The target is a plant invertase/pectin methylesterase inhibitor from Trifolieae.

Target sequence: MVSDILQNATNTLNYIQVLVSQTKDLQLQRKLSICAETYIPLVKTVLPQAIDSINQKKYGLAAYSMVYIGKEIDSCNKQFSSSPLGDRTSFLHKLLDIAAAILKQLISG

Starting antibody Fv, numbered sequentially along each chain: VH: EVQLVESGGGLVQPGGSLRLSCAASGFTVSDYYIHWVRQAPGKGLEWVARIYTGYLIIRYADSVKGRFTISADTSKNTAYLQMNSLRAEDTAVYYCAKDLDGDGYYGMDVWGQGTLVTVSS VL: DIQMTQSPSSLSASVGDRVTITCRASQDVSYHGINLLAWYQQKPGKAPKLLIYWADSLHSGVPSRFSGSGSGTDFTLTISSLQPEDFATYYCQQSVRHLTTFGQGTKVEIK

Modelled complex:
């Protein structure tokens, strides 16, 4: 469900904060800061708005949100040759795929 | 109450330096984007820089990049703008401002009173 | 960079008039179906005051005579019945892609 995506995206954003505070590698720190800037609006705006869209039965808007979130997550990961967020990103993609499938069925029914 | 108070403005010669302070109260500065916005006499608003201290996110306008440095001290709940290599065109009132919801996408809901920087021989 | 162009640069109006100010962005300012466009009011010697965010959402404490509309690149601030305290300069602002730009401002003067 989209609420689980919000929770996991929030946990990922909190993890980014921890990594930024712990690393002394300035290049890694900059890449993590770019990822934080990507995740902040997903957590604070996109995902809450998608939940609201579902509550209003606007399933097409919510489904579009799932695709867009996947693209934003990928854009963050592409900065790394070996992403420190890889496992979290993979799990979010699985949740996004499940949510998109459910929303697609709700549009059809 | 949520407030921002700027200080540190004054008269400085071209090539000089000033450090502006933006003291925050009623909220935790590291939870929000803090912006500097300036306004030259008789002119419009020009965004200068922003910081999100909690994630070390920093952005500058092209006009100040390399000369200005934005920072924050979370223990003092204060943001700073270090201005170096000042030019006559940097003459302006400098405001600090807080974004509404901490994602930078709503707009700036709390502004300080402004501090005047004059760069003149 | 996204350039923001306001029209008109200034206007003269009487108390009670309907006032319309436009703002055009050089690129789409939408983010995921949300227009990242704010409107501000500024009186001489004062800091700007947020009126509207997300193009059409009225900020807390702002009188209902203010409204915003538009999407994509074209946006409008409307004052339905101009009051004496509304004579000021108005700015639009976008915040897409981590950069913030203001329009050049529109001065609303007494006729």
């Amino acid at each position: 469900m989209v609420s689980d995506i919000l929770q996991n995206a929030t946990n990922t954003l909190n993890y980014i904060q921890v990594l930024v505070s712990q690393t002394k590698d300035l290049q890694l720190q900059r890449k993590l800061s770019i990822c934080a800037e990507t995740y902040i609006p997903l957590v604070k705006t996109v995902l809450p708005q998608a939940i609201d869209s579902i509550n209003q039965k606007k399933y097409g808007l919510a489904a579009y949100s799932m695709v867009y979130i996947g693209k934003e997550i990928d854009s963050c990961n592409k900065q790394f040759s070996s992403s420190p967020l890889g496992d979290r990103t993979s799990f979010l993609h699985k949740l996004l795929d499940i949510a998109a499938a459910i929303l697609k069925q709700l549009i059809s029914g | 109450e949520v407030q921002l108070v700027e200080s540190g403005g004054g008269l400085v010669q071209p090539g000089g330096s000033l450090r502006l302070s933006c003291a925050a109260s009623g909220f935790t500065v590291s939870d929000y984007y803090i912006h500097w916005v300036r306004q030259a006499p008789g002119k419009g608003l020009e965004w200068v820089a922003r910081i999100y201290t909690g994630y070390l996110i920093i952005r500058y306008a092209d006009s100040v990049k390399g000369r200005f440095t934005i920072s924050a001290d979370t223990s003092k709940n204060t943001a700073y703008l270090q201005m170096n290599s000042l030019r006559a065109e940097d003459t302006a009132v400098y405001y600090c401002a807080k974004d509404l919801d901490g994602d930078g996408y709503y707009g700036m809901d709390v502004w300080g009173q402004g501090t005047l920087v004059t760069v003149s021989s | 960079d996204i350039q923001m162009t306001q029209s008109p640069s200034s206007l003269s109006a009487s108390v009670g008039d309907r006032v319309t100010i436009t703002c055009r962005a050089s690129q789409d300012v939408s983010y995921h179906g949300i227009n990242l466009l704010a409107w501000y009011q500024q009186k001489p010697g004062k800091a700007p005051k947020l009126l509207i965010y997300w193009a059409d959402s009225l900020h807390s404490g702002v009188p209902s005579r203010f409204s915003g509309s538009g999407s994509g690149t074209d946006f409008t601030l409307t004052i339905s019945s101009l009051q004496p305290e509304d004579f000021a300069t108005y700015y639009c602002q976008q915040s897409v892609r981590h950069l913030t730009t203001f329009g050049q401002g529109t001065k609303v003067e007494i006729k």

All structures and effects here are computed rather than measured, with each effect drawn from a comparison of predicted interfaces.

## Round 1: heavy-chain D103F

Heavy-chain Asp103, in CDR-H3, lies against target Lys44 and hydrogen-bonds to target Thr45. Replacing it with phenylalanine is predicted to weaken binding greatly relative to the parent, the best design so far, which for now is the starting antibody.

The variant cannot be placed reliably on the target. A phenyl ring cannot supply that hydrogen bond, and it may also be too bulky here.

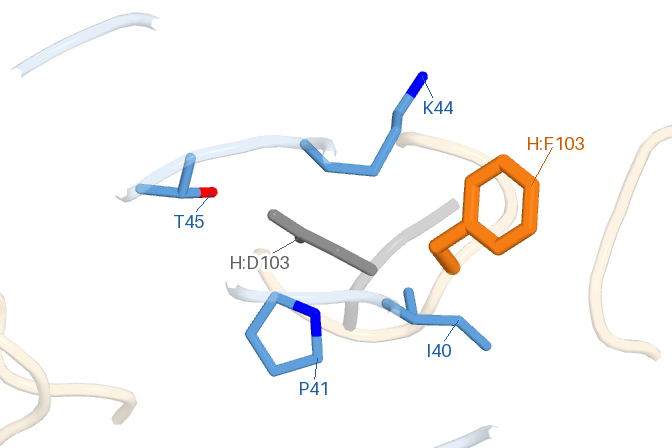
Heavy-chain D103F, with the old side chain in gray, the new one in orange, and target Ile40, Pro41, Lys44 and Thr45 in blue. Each close-up shows one of several predicted models, with close polar atoms joined by dashes; the description keeps to bonds found in a majority of the models.

## Round 2: heavy-chain L56I

In CDR-H2, heavy-chain Leu56 rests on target Val20 and Gln29, while its backbone hydrogen-bonds to target Ser33. The change to isoleucine is predicted to weaken binding sharply, so leucine stays.

No dependable binding geometry emerges. The two residues are isomers, which points to shape: branching next to the backbone may disturb this part of the loop.

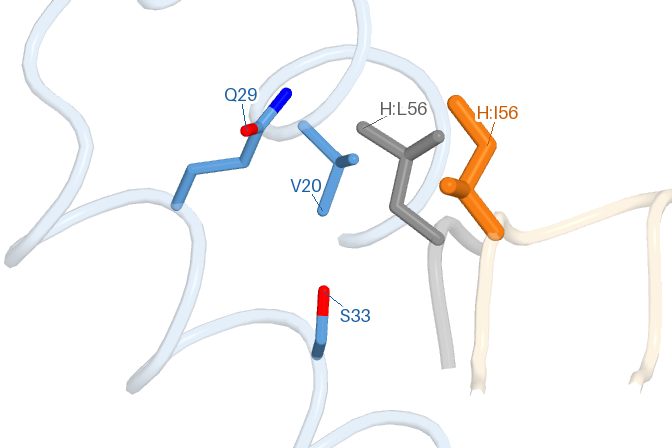
Heavy-chain L56I beside target Val20, Gln29 and Ser33.

## Round 3: heavy-chain Y55N

Heavy-chain Tyr55 spreads from CDR-H2 across target Leu13, Gln17, Ala36 and Ile40, with a backbone hydrogen bond to target Ser33. With asparagine here, predicted binding is much weaker, and the substitution is dropped.

The new contacts are uncertain, but a small polar amide probably cannot cover this largely hydrophobic patch as the ring does.

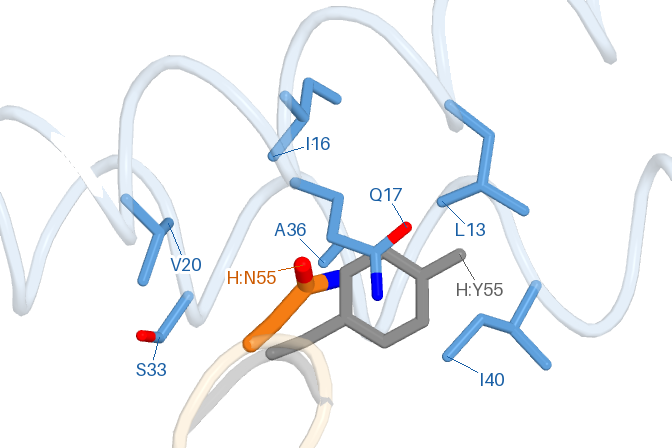
Heavy-chain Y55N, overlaid on the parent's pose, near target Leu13, Gln17, Ala36 and Ile40.

## Round 4: heavy-chain L56G

This substitution removes the side chain of heavy-chain Leu56, which meets target Val20 and Gln29. It is predicted to weaken binding severely, and the parent stands.

The modelled complex is too uncertain to read. Glycine presumably gives up the packing and may loosen the backbone that bonds to target Ser33.

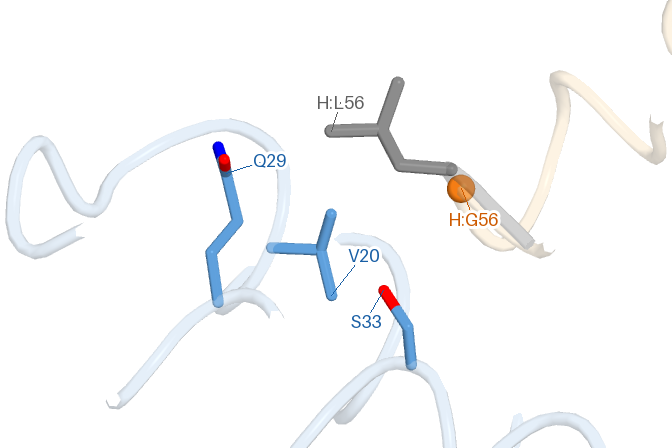
Heavy-chain L56G, overlaid on the parent's pose, with target Val20, Gln29 and Ser33.

## Round 5: heavy-chain I57W

Heavy-chain Ile57, also in CDR-H2, sits against a target helix at Ser33, Ala36 and Glu37. Tryptophan in its place is predicted to weaken binding by a wide margin and is not kept.

There is no trustworthy placement to inspect, though a likely explanation is that the indole needs more room than the helix leaves.

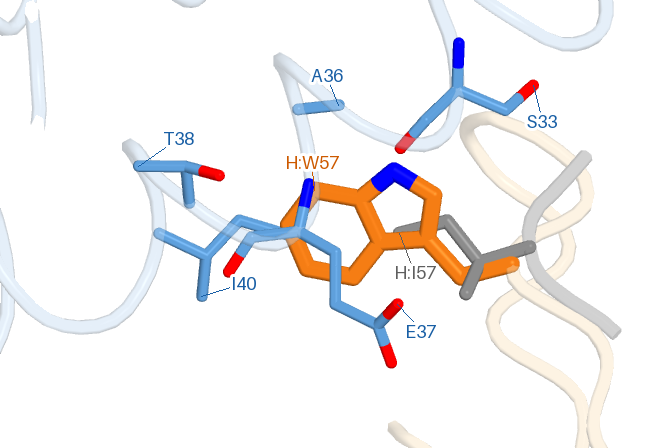
Heavy-chain I57W, superposed on the parent's pose, near target Ser33, Ala36 and Glu37.

## Round 6: heavy-chain R50I

Heavy-chain Arg50 in CDR-H2 forms a salt bridge with target Glu37, as does heavy-chain Arg59. Exchanging Arg50 for isoleucine is predicted to weaken binding greatly, leaving the parent unchanged.

The antibody's position becomes uncertain. Isoleucine has neither the charge nor the reach for a salt bridge, and Arg59 apparently cannot compensate.

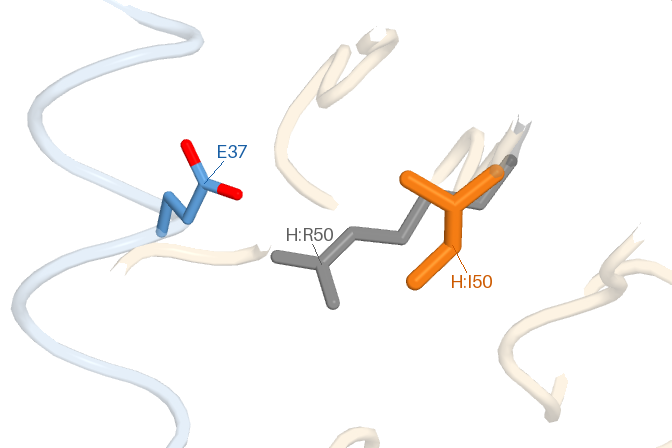
Heavy-chain R50I, superposed on the parent's pose, with target Glu37.

## Round 7: heavy-chain D101N

Heavy-chain Asp101 in CDR-H3 hydrogen-bonds through its backbone to target Lys44. Converting it to asparagine is predicted to strengthen binding greatly, and this variant becomes the parent.

Asn101 keeps that bond and adds one from its side chain to the backbone of Lys44. The likely reason is that an amide can donate a hydrogen bond to a carbonyl, which a carboxylate cannot. Nearby, heavy-chain Asp103 gains packing against target Ile40 and Pro41. Light-chain Tyr31 gains a hydrogen bond to target Glu72 while losing its packing on Pro41, and light-chain His32 loses contact with target Tyr64.

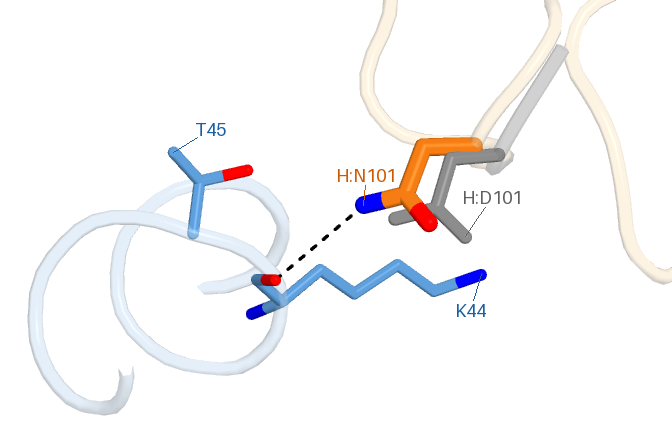
Heavy-chain D101N beside target Lys44 and Thr45.

## Round 8: heavy-chain L56F, I57T, R59K and Y105H

In the parent's heavy chain, Leu56 contacts target Val20 and Gln29, Ile57 contacts target Ser33, Ala36 and Glu37, Arg59 pairs with that glutamate, and Tyr105 in CDR-H3 rests on target Pro41. Together, the substitutions are predicted to weaken binding sharply, and none is retained.

Phe56 and His105 preserve their predecessors' contacts, but Thr57 loses target Ala36, and Lys59 only grazes target Glu37. Heavy-chain Asn101 loses its backbone bond to target Lys44, while heavy-chain Asp31 gains one. The broken salt bridge is a plausible cause, although its effect is not isolated.

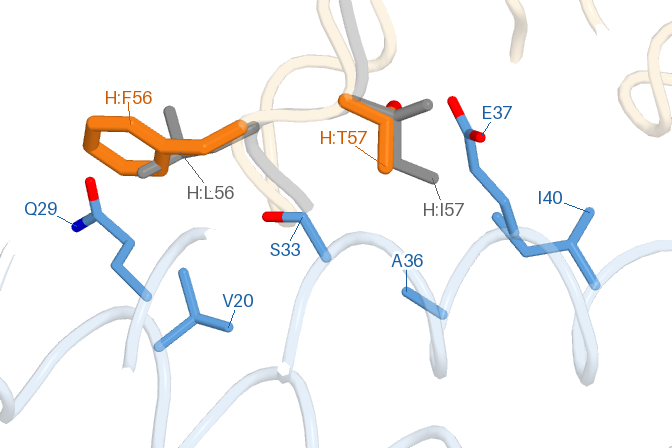
Heavy-chain L56F and I57T with target Val20, Gln29, Ser33, Ala36 and Glu37.

## Round 9: heavy-chain Y52S, G54A and Y55R, light-chain Y31F

Heavy-chain Tyr52 touches target Ile40, heavy-chain Gly54 brushes target Gln17, and heavy-chain Tyr55 covers the patch around target Leu13. Light-chain Tyr31, in CDR-L1, lies against target Val46, Tyr68 and Glu72, hydrogen-bonding to the last. The combination is predicted to weaken binding severely and is discarded.

No reliable arrangement of the complex results. Losing the heavy-chain rings or the light-chain hydroxyl could be costly, but the contributions cannot be separated.

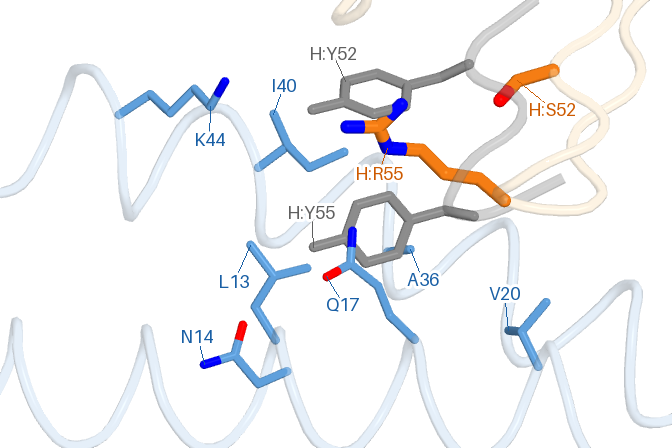
Heavy-chain Y55R and Y52S near target Leu13, Gln17, Ala36 and Ile40.

## Round 10: heavy-chain Y52F, Y55W and Y106F

Heavy-chain Tyr52 and Tyr55 share target Ile40, with Tyr55 extending to target Leu13, Gln17 and Ala36. Heavy-chain Tyr106 in CDR-H3 just reaches target Thr45. Swapping them for other aromatics leaves predicted binding much weaker, so the tyrosines remain.

Phe52 and Phe106 make much the same contacts as before. Trp55 covers the same patch and bonds to the backbone of target Leu13, but the backbone bond to target Ser33 disappears. Heavy-chain Asp103 also loses target Ile40, and light-chain His32 loses target Ser65. Perhaps the altered rings shift how the whole antibody sits.

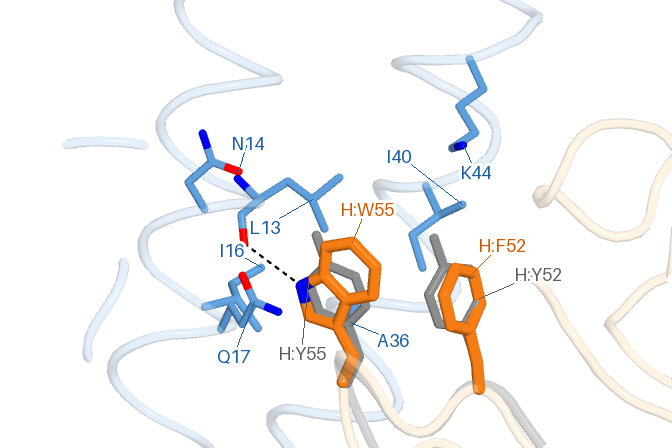
Heavy-chain Y55W and Y52F with target Leu13, Gln17, Ala36 and Ile40.

## Round 11: heavy-chain Y33D, Y52V and L56Q

Heavy-chain Tyr33 in CDR-H1 skims target Glu37, heavy-chain Tyr52 meets target Ile40, and heavy-chain Leu56 meets target Val20 and Gln29. This set is predicted to weaken binding greatly and is not carried forward.

Gln56 keeps the leucine's contacts, but neither Asp33 nor Val52 touches the target consistently. New packing appears between heavy-chain Tyr106 and target Thr45, and between light-chain His32 and target Glu72. The cost may come from uncovering Ile40 or from placing a negative charge near Glu37.

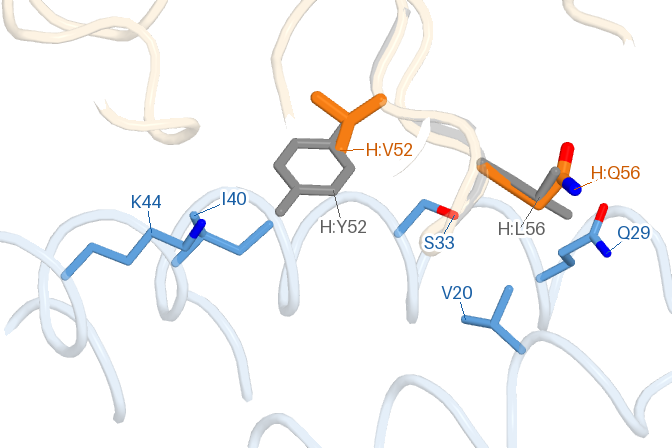
Heavy-chain L56Q and Y52V near target Val20, Gln29, Ser33 and Ile40.

## Round 12: heavy-chain G54S, light-chain I34N and V96L

Heavy-chain Gly54 has only glancing contact with target Gln17, as does light-chain Ile34 in CDR-L1 with target Thr45 and Gln49. Light-chain Val96 in CDR-L3 has no persistent contact. These substitutions are predicted to strengthen binding, and all pass into the new parent.

Ser54 hydrogen-bonds through its backbone to target Gln17, Asn34 hydrogen-bonds to target Gln49, and Leu96 still makes no steady contact. Heavy-chain Asn101 trades its backbone bond to target Lys44 for a hydrogen bond to target Thr45. The new polar contacts may explain the gain, but no single substitution can be credited.

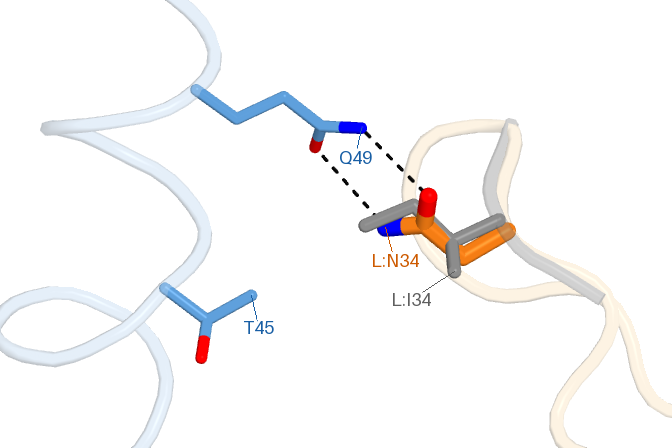
Light-chain I34N beside target Thr45 and Gln49.

## Round 13: heavy-chain Y105L, light-chain S30I, N34I and S57K

Heavy-chain Tyr105 rests on target Pro41, and light-chain Asn34, which here reverts to isoleucine, bonds to target Gln49. Light-chain Ser30 in CDR-L1 and Ser57 in CDR-L2 have no regular partner on the target. The group is predicted to strengthen binding, and the variant takes over as parent.

Leu105 packs against target Thr45 as well as Pro41, and heavy-chain Asn101 regains its backbone bond to target Lys44. Ile34 gives up the Gln49 hydrogen bond, which suggests that it is dispensable, while Ile30 and Lys57 make no lasting contact. Leucine may fit this helical surface better, though it is never tested alone.

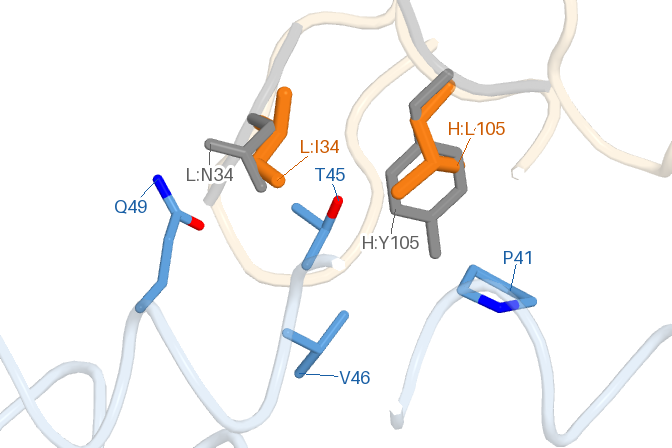
Heavy-chain Y105L and light-chain N34I with target Pro41, Thr45, Val46 and Gln49.

## Round 14: heavy-chain R50S, Y55R and I57D, light-chain Y31G

Heavy-chain Arg50 pairs with target Glu37, heavy-chain Tyr55 covers the patch around target Leu13, and heavy-chain Ile57 lies along target Ser33, Ala36 and Glu37. Light-chain Tyr31 contacts target Pro41, Val46, Tyr68 and Glu72. Replacing them together is predicted to weaken binding sharply, and the parent is kept.

The variant has no well-defined placement. It removes a salt-bridge partner and aromatic packing while putting an acid beside Glu37, and any of these could contribute.

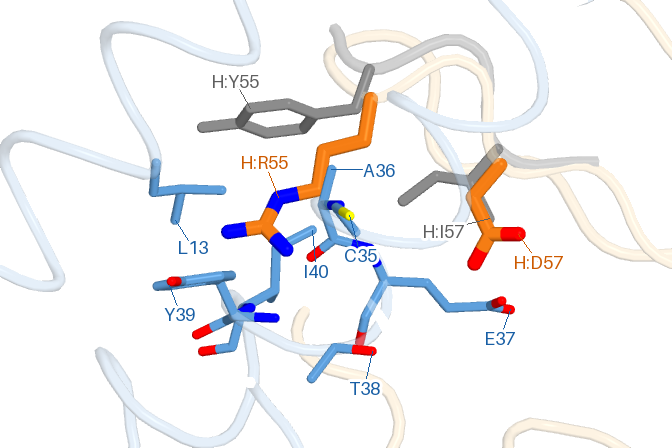
Heavy-chain Y55R and I57D, overlaid on the parent's pose, near target Leu13, Ala36, Glu37 and Ile40.

## The resulting design

The best design comes from round 13 and is predicted to bind much more strongly than the starting antibody. It carries heavy-chain G54S, D101N and Y105L with light-chain S30I, S57K and V96L.

Final sequence: VH: EVQLVESGGGLVQPGGSLRLSCAASGFTVSDYYIHWVRQAPGKGLEWVARIYTSYLIIRYADSVKGRFTISADTSKNTAYLQMNSLRAEDTAVYYCAKDLNGDGLYGMDVWGQGTLVTVSS VL: DIQMTQSPSSLSASVGDRVTITCRASQDVIYHGINLLAWYQQKPGKAPKLLIYWADKLHSGVPSRFSGSGSGTDFTLTISSLQPEDFATYYCQQSLRHLTTFGQGTKVEIK

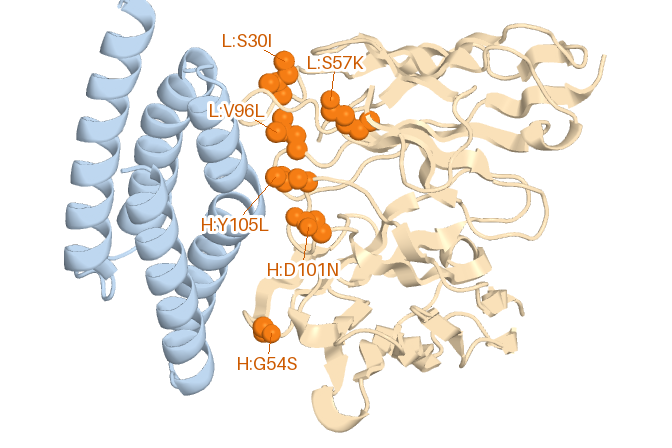
The whole final complex, with the target in pale blue, the antibody in pale orange, and side chains that differ from the start as orange spheres.

## What this target wants from a binder

The predictions favor conserving most of heavy-chain CDR-H2: arginines at 50 and 59 for target Glu37, tyrosines at 52 and 55 over the surface around target Ile40, and aliphatic Leu56 and Ile57 against the helices. Position 54 accepts a small serine.

In heavy-chain CDR-H3, facing target Pro41, Lys44 and Thr45, they favor aspartate at 103 and a neutral amide at 101, the only gain traced to a single substitution. Leucine at 105 is supported as part of a group. Light-chain Tyr31 and His32 supply polar rings that pack around target Val46 and Tyr68 and hydrogen-bond to target Glu72.

The predictions argue against bulky rings at heavy-chain 57 or 103, isoleucine or glycine at 56, a small polar residue at 55, and loss of the positive charge facing target Glu37.